Swapping side chains on a minibinder for a YopX family protein

The target is a YopX family protein from Staphylococcaceae.

Target sequence: MMLKFKAWDKDKKVMSIIDEIDFNSGYILISTGYKSFDEVKLLQYTDLKDKNNTEIYDGDIVEFDTSLAYEYGILNKAIVTISNIDGVIPVLFTVEECGDIVEWSYFEKDIDELDFFDDCKIIGNIYETPHLL

Starting binder: GENNLRIRIELEPVGNAVRRTLTIEIGDEVFEFEEIDYEGEEVTPEEVEEMKQSEEYREESEDLMGIALELALEILAQ

The two are predicted to dock like this:
């Protein structure tokens, strides 16, 4: 797994690449200047890419073009999260036909039949575009 | 004492070239790596700032930071 991060400036509300990290002094240099680690949210690269070959990061919102919703209609959107137990998983699904948010656990047993990330499209992330949920 | 770990990526104009420098500081040691791209004519600071805003630079810089982190961890593990 590659160790790549973006930084979300909590105060200025800007997503940035990282130009400098000083672990001993506890600062990071991003587009909005020098920040302490408490002033940013570090978002890790998942080592996955969407259907457009765009790198998927923790907190990204993805849209699926799959109709595998055995009990709930078309599975449409999810938030990508990194879990210590499950690895990279989609959470907080939105079902297109009814607009309901459904937990990942409802689909966990069926997920082996899907390549969730091979055919998804990044449409935003929970920091820059929280309204897309 | 404590081991310092600092990683920095810089892009700057140097005459008719653009220089990208990766600096890794581990304790007392400094490791520097550079790539020089010749442009054929003098490069202005404004042109470099435009390059920094490009998607290509940002993707390359993110990759380089990731490689630098992995390298630093490997050195520290020895």
């Amino acid at each position: 797994m590659m160790l790549k991060f973006k930084a979300w400036d909590k105060d200025k509300k800007v997503m940035s690449i990282i130009d400098e990290i000083d672990f001993n002094s506890g600062y990071i240099l991003i587009s909005t200047g020098y920040k302490s680690f408490d002033e940013v949210k570090l978002l890790q690269y998942t080592d996955l890419k969407d259907k457009n070959n765009t790198e998927i990061y923790d907190g990204d919102i993805v849209e699926f073009d799959t109709s595998l919703a055995y009990e709930y209609g078309i599975l449409n959107k999810a938030i990508v999260t990194i879990s210590n137990i499950d690895g990279v998983i989609p959470v907080l699904f939105t079902v297109e036909e009814c607009g309901d948010i459904v937990e990942w656990s409802y689909f966990e047993k069926d997920i082996d039949e899907l390549d969730f990330f091979d055919d998804c499209k990044i449409i935003g992330n929970i920091y820059e575009t929280p309204h897309l949920l | 004492g404590e081991n310092n770990l600092r990683i920095r990526i810089e892009l700057e104009p140097v005459g008719n070239a653009v220089r990208r420098t990766l600096t890794i500081e581990i304790g007392d040691e400094v490791f520097e790596f550079e790539e020089i791209d010749y442009e054929g004519e003098e490069v202005t600071p404004e042109e470099v700032e435009e390059m920094k805003q490009s998607e290509e630079y940002r993707e390359e810089s993110e990759d380089l930071m990731g490689i630098a982190l992995e390298l630093a961890l490997e050195i520290l593990a020895q």

Every structure and every effect on binding described here comes from computation, not from experiment.

The first variant changes the binder's Leu73 to Val, and all told it is predicted to bind the target no differently. Both side chains, on the second helix, only graze the target's Leu3, so a smaller hydrophobic residue seems to serve equally well. The starting design remains the running best.

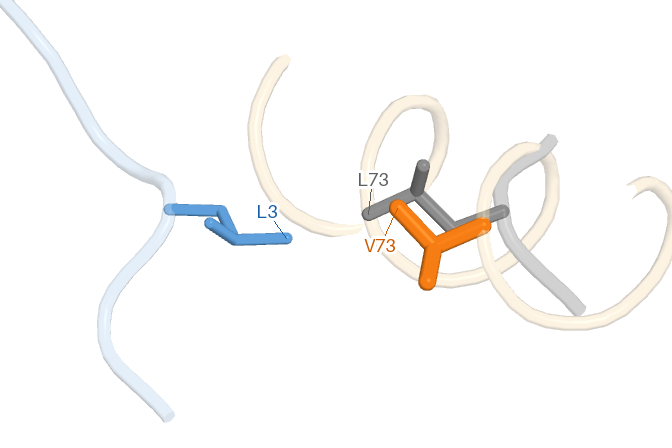
Leu73 to Val beside the target's Leu3, with the old side chain in gray, the new one in orange and the target in blue. The close-ups each come from a single predicted structure, whose polar contacts are dashed; the description keeps to bonds found in a majority of the models.

According to the structural model, swapping the binder's Arg58 to Leu leaves binding unaffected. Either residue rests against the target's Ile17 from the second helix, which suggests that this contact needs no positive charge. Arg58 stays.

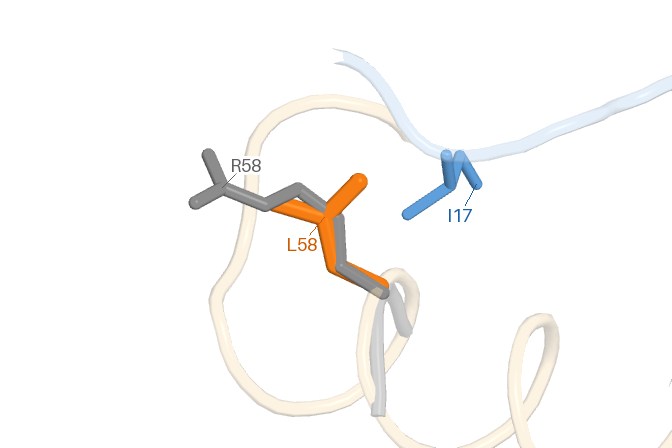
Arg58 to Leu, with the target's Ile17.

Predicted binding with Asp63 to Glu, on the same helix, holds. The aspartate forms a salt bridge with the target's Lys4 but also lies near the like-charged Glu55, whereas the longer glutamate just brushes Lys4. Losing an attraction and a repulsion together may even out, and the swap is not kept.

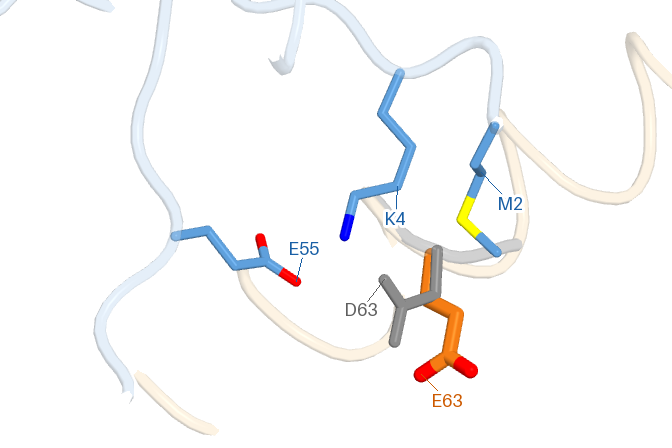
Asp63 to Glu, with the target's Met2, Lys4 and Glu55.

After swapping the binder's Leu69 to Met, computed affinity is about unchanged. From the second helix, leucine meets the target's Phe5 and Phe23; flexible methionine keeps Phe5 and trades Phe23 for Leu3 and Ile21. One set of hydrophobic contacts appears as good as the other, and Leu69 remains.

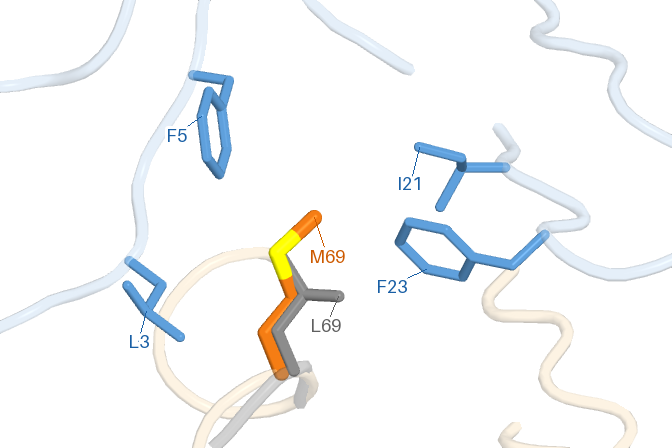
Leu69 to Met among the target's Leu3, Phe5, Ile21 and Phe23.

The Met65 to Arg variant is expected to bind far less strongly than the running best. The binder's methionine, also on the second helix, nestles against the target's Ile18 and Ile21. With arginine the model finds no reliable docking, so new contacts cannot be read. A charge is probably costly to bury against these hydrophobic side chains, and Met65 is retained.

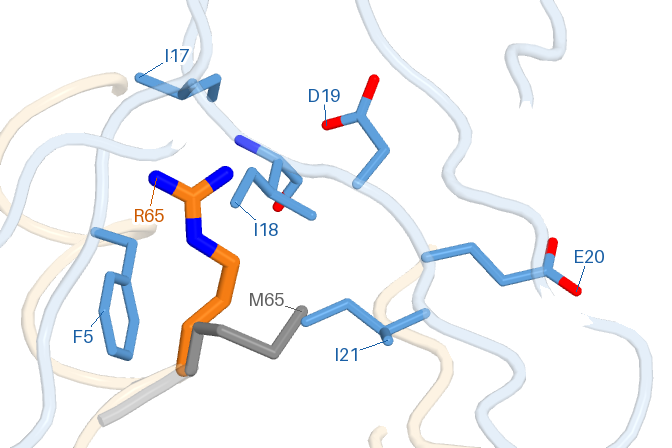
Met65 to Arg, with the variant laid onto the earlier design's pose near the target's Phe5 and Ile17 through Ile21.

All told, the Arg6 to Gln variant is predicted to bind much more weakly. On the binder's first strand, arginine lies across the target's Glu20 and Asp22 and forms salt bridges with them. The glutamine variant has no trustworthy bound arrangement, plausibly because a neutral side chain cannot complement this acidic patch. The swap is dropped.

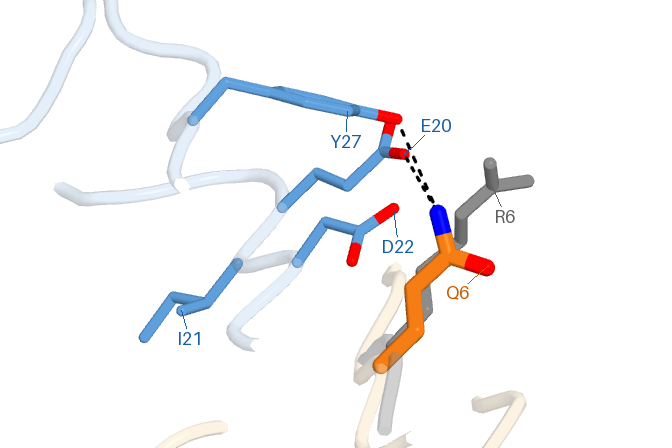
Arg6 to Gln, with the target's Glu20, Ile21, Asp22 and Tyr27.

In the model, Glu2 to Asp leaves binding unaffected. Neither residue, in the loop at the binder's N-terminus, makes lasting contact with the target, so shortening the side chain has little to disturb. The running best is unchanged.

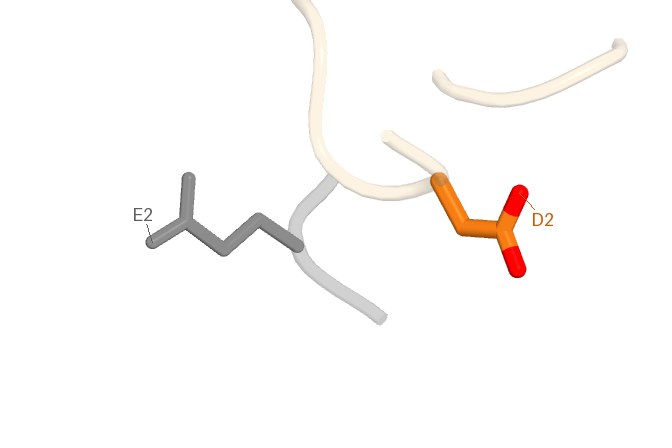
Glu2 to Asp, with the old binder laid onto the new pose and no target residue close enough to draw.

Predicted binding with Leu5 to Tyr worsens sharply. The binder's leucine, in the loop before the first strand, sits against the target's Phe23 and shares a backbone hydrogen bond with it. With tyrosine the complex cannot be placed with confidence. The large ring may crowd this spot, and the swap is discarded.

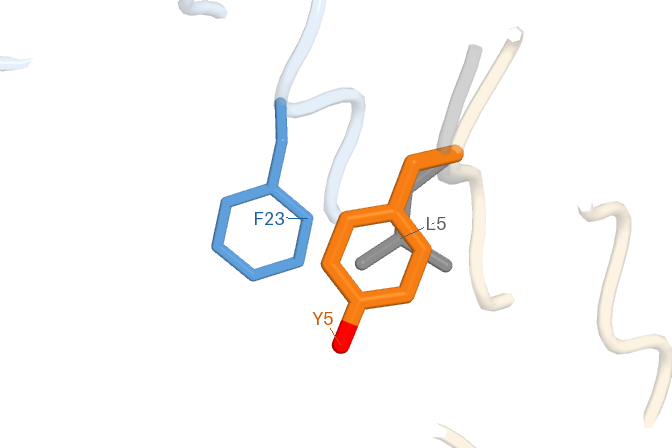
Leu5 to Tyr, with the target's Phe23.

As a result of Leu5 to Asn, predicted affinity increases. Asparagine preserves the backbone bond and the packing with the target's Phe23, and it also touches and hydrogen-bonds to the target's Asn24. A compact polar side chain seems to suit that polar neighbor.

The surroundings shift too. The binder's Asn3 gains a backbone hydrogen bond to Asn24, and its Ile7 and Ile26 settle against Phe23. Meanwhile its Asn4 leaves Asn24, its Leu69 leaves Phe23 and its Arg6 loses the salt bridge to Glu20. The gain may therefore reflect the whole rearrangement. This variant becomes the running best.

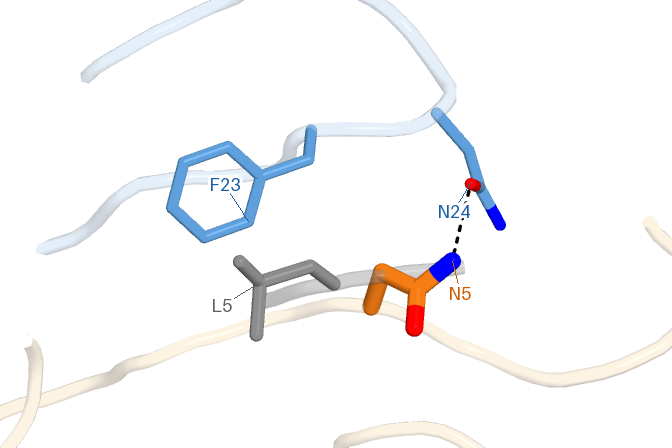
Leu5 to Asn, with the target's Phe23 and Asn24.

The variant that adds Leu73 to Glu is computed to bind far less strongly than the running best. In this background the binder's leucine packs against the target's Leu3, while glutamate only skims Leu3 and Met1. Since valine was tolerated earlier, the likely problem is a charge beside hydrophobic residues. Leu73 stays.

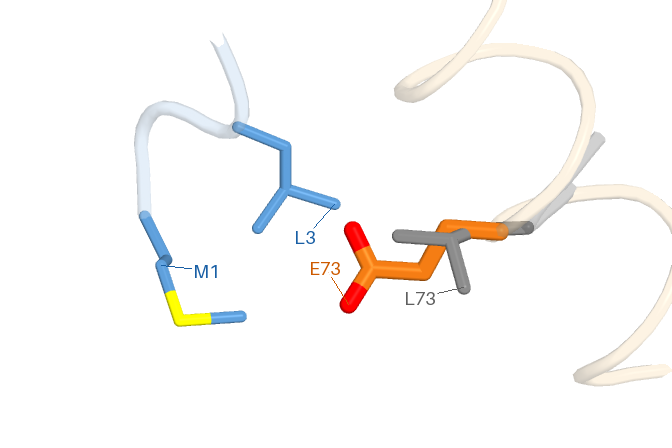
Leu73 to Glu, with the target's Met1 and Leu3.

All told, the Arg58 to Gln variant is predicted to bind more strongly. Glutamine leans on the target's Ile17 just as arginine does, and the binder's Tyr57 loses its own contact with Ile17. These contacts do not explain the gain, and removing the charge is an incomplete answer, since leucine made no difference in the starting design. Gln58 joins Asn5 in the running best.

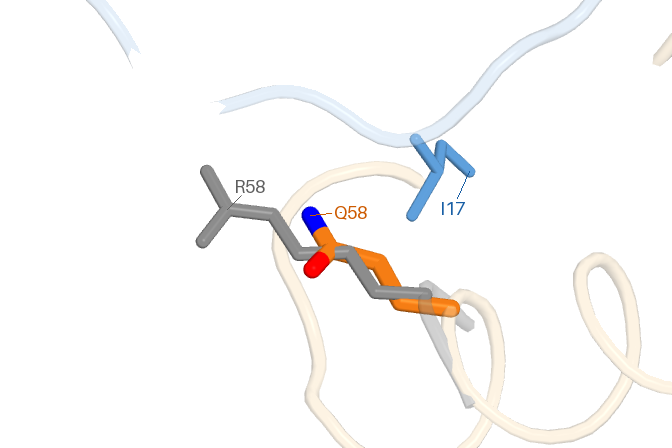
Arg58 to Gln, with the target's Ile17.

According to the model, Glu41 to Ile leaves binding as it was. This binder loop position has no persistent contact with the target before or after, so the new hydrophobic group finds no partner. The swap is not carried forward.

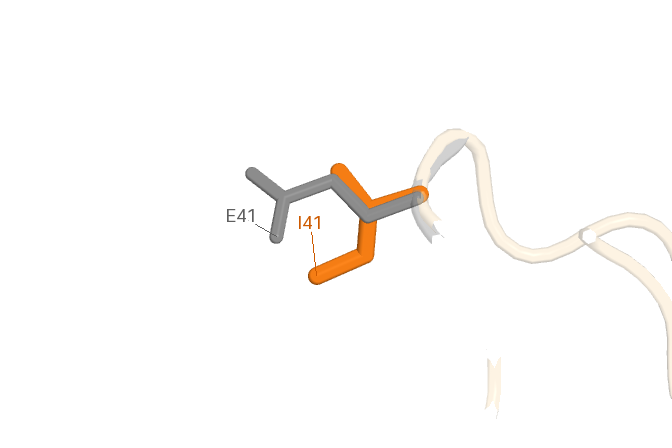
Glu41 to Ile, with no target residue near enough to draw.

Predicted binding with Arg6 to Lys holds. The binder's arginine now lies against the target's Glu20 and Asp22 without a salt bridge; lysine keeps that packing and makes a salt bridge to Glu20. Set beside the glutamine result, this suggests that a positive charge near the acidic patch matters more than any particular bridge. Arg6 remains.

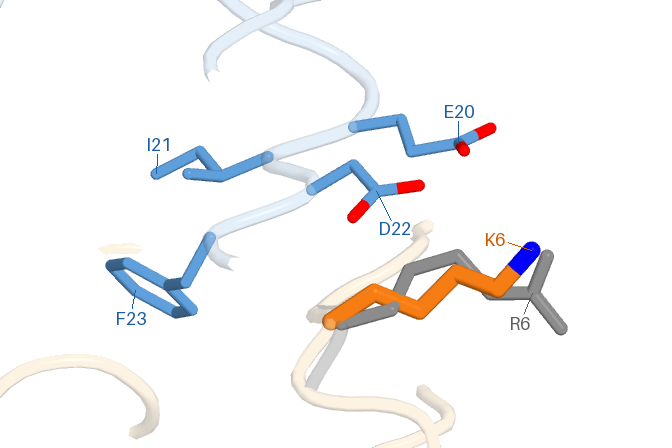
Arg6 to Lys, with the target's Glu20, Ile21, Asp22 and Phe23.

As a result of Asn5 to His, computed affinity decreases. Histidine keeps the backbone bond to the target's Phe23 and still packs against Phe23 and Asn24, but its hydrogen bond to Asn24 now involves the backbone. The binder's Ile26 loses touch with Phe23, although its Arg6 gains a salt bridge to the target's Asp22. As with tyrosine, a ring may fit this position poorly. Asn5 is retained.

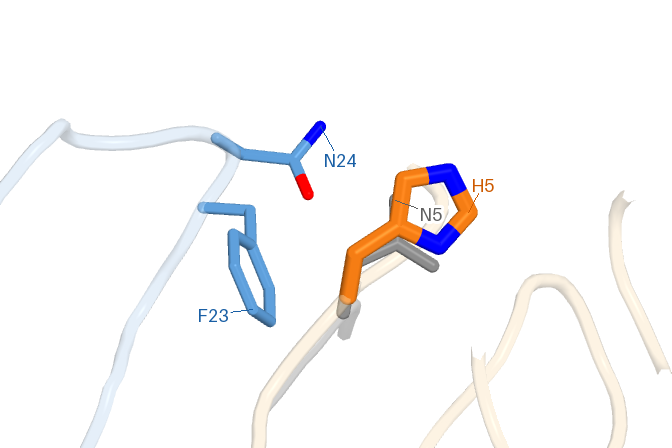
Asn5 to His, with the target's Phe23 and Asn24.

The Glu62 to Ile variant is expected to bind more strongly than the running best. On the binder's second helix, glutamate touches the target's Lys6 and Ile17 and hydrogen-bonds to the target's Tyr57, but sits close to the negative Glu55. Isoleucine gives up the hydrogen bond, removes the like-charge pairing and extends the packing to the target's Lys4. Relief from repulsion, along with contact against the lysines' hydrocarbon stems, probably outweighs the lost bond. Ile62 enters the running best.

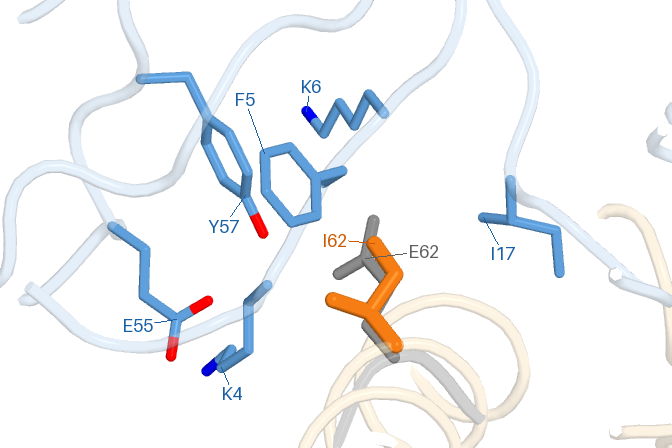
Glu62 to Ile, with the target's Lys4, Phe5, Lys6, Ile17, Glu55 and Tyr57.

All told, the Ser61 to Ala variant is predicted to bind no differently. Both small residues on the binder's second helix make only glancing contact with the target's Ile17, so the hydroxyl appears to contribute little. Ser61 stays.

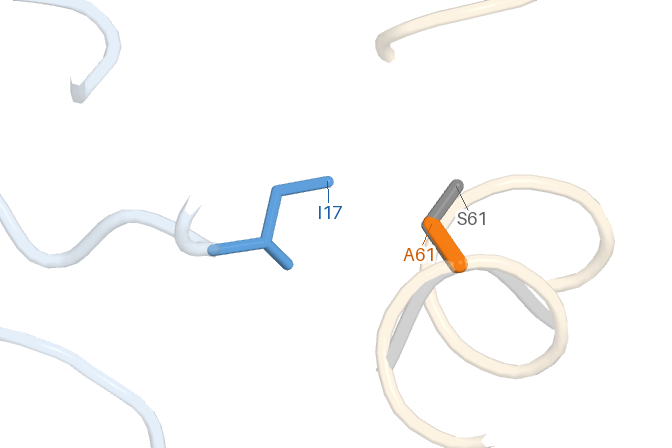
Ser61 to Ala, with the target's Ile17.

The best design overall carries Leu5 to Asn, Arg58 to Gln and Glu62 to Ile. It is predicted to bind far more strongly than the starting design, with a confidently modelled interface.

Final binder: GENNNRIRIELEPVGNAVRRTLTIEIGDEVFEFEEIDYEGEEVTPEEVEEMKQSEEYQEESIDLMGIALELALEILAQ

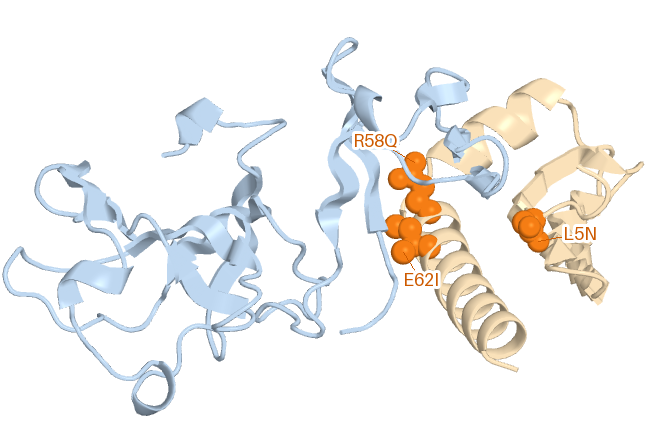
The final complex, with the target in pale blue, the binder in pale orange and the side chains that differ from the start as orange spheres.

Against this target, the predictions favor a strand paired along its edge and a helix covering the neighboring hydrophobic surface. The binder's Asn5, Ile7 and Ile9 make backbone hydrogen bonds to the target's Phe23, Ile21 and Asp19, respectively, while its Ile7 and Ile26 pack against Phe23. Binder position 5 does best with a compact polar side chain that can bond to the target's Asn24, and position 6 with arginine or lysine facing the target's Glu20 and Asp22.

On the binder's helix, the models favor hydrophobic residues at 65, 69 and 73, covering the target's Leu3, Phe5, Ile18 and Ile21, with some freedom of shape at 69 and 73. They prefer isoleucine at 62, near the target's Lys4, Lys6 and Ile17, and glutamine at 58, for reasons that remain unclear. The swaps tried at binder positions 2, 41, 61 and 63 make little predicted difference. The choices to avoid, by these predictions, are a ring at 5, loss of the positive charge at 6, charged residues at 65 or 73, and an acid at 62 beside the target's Glu55.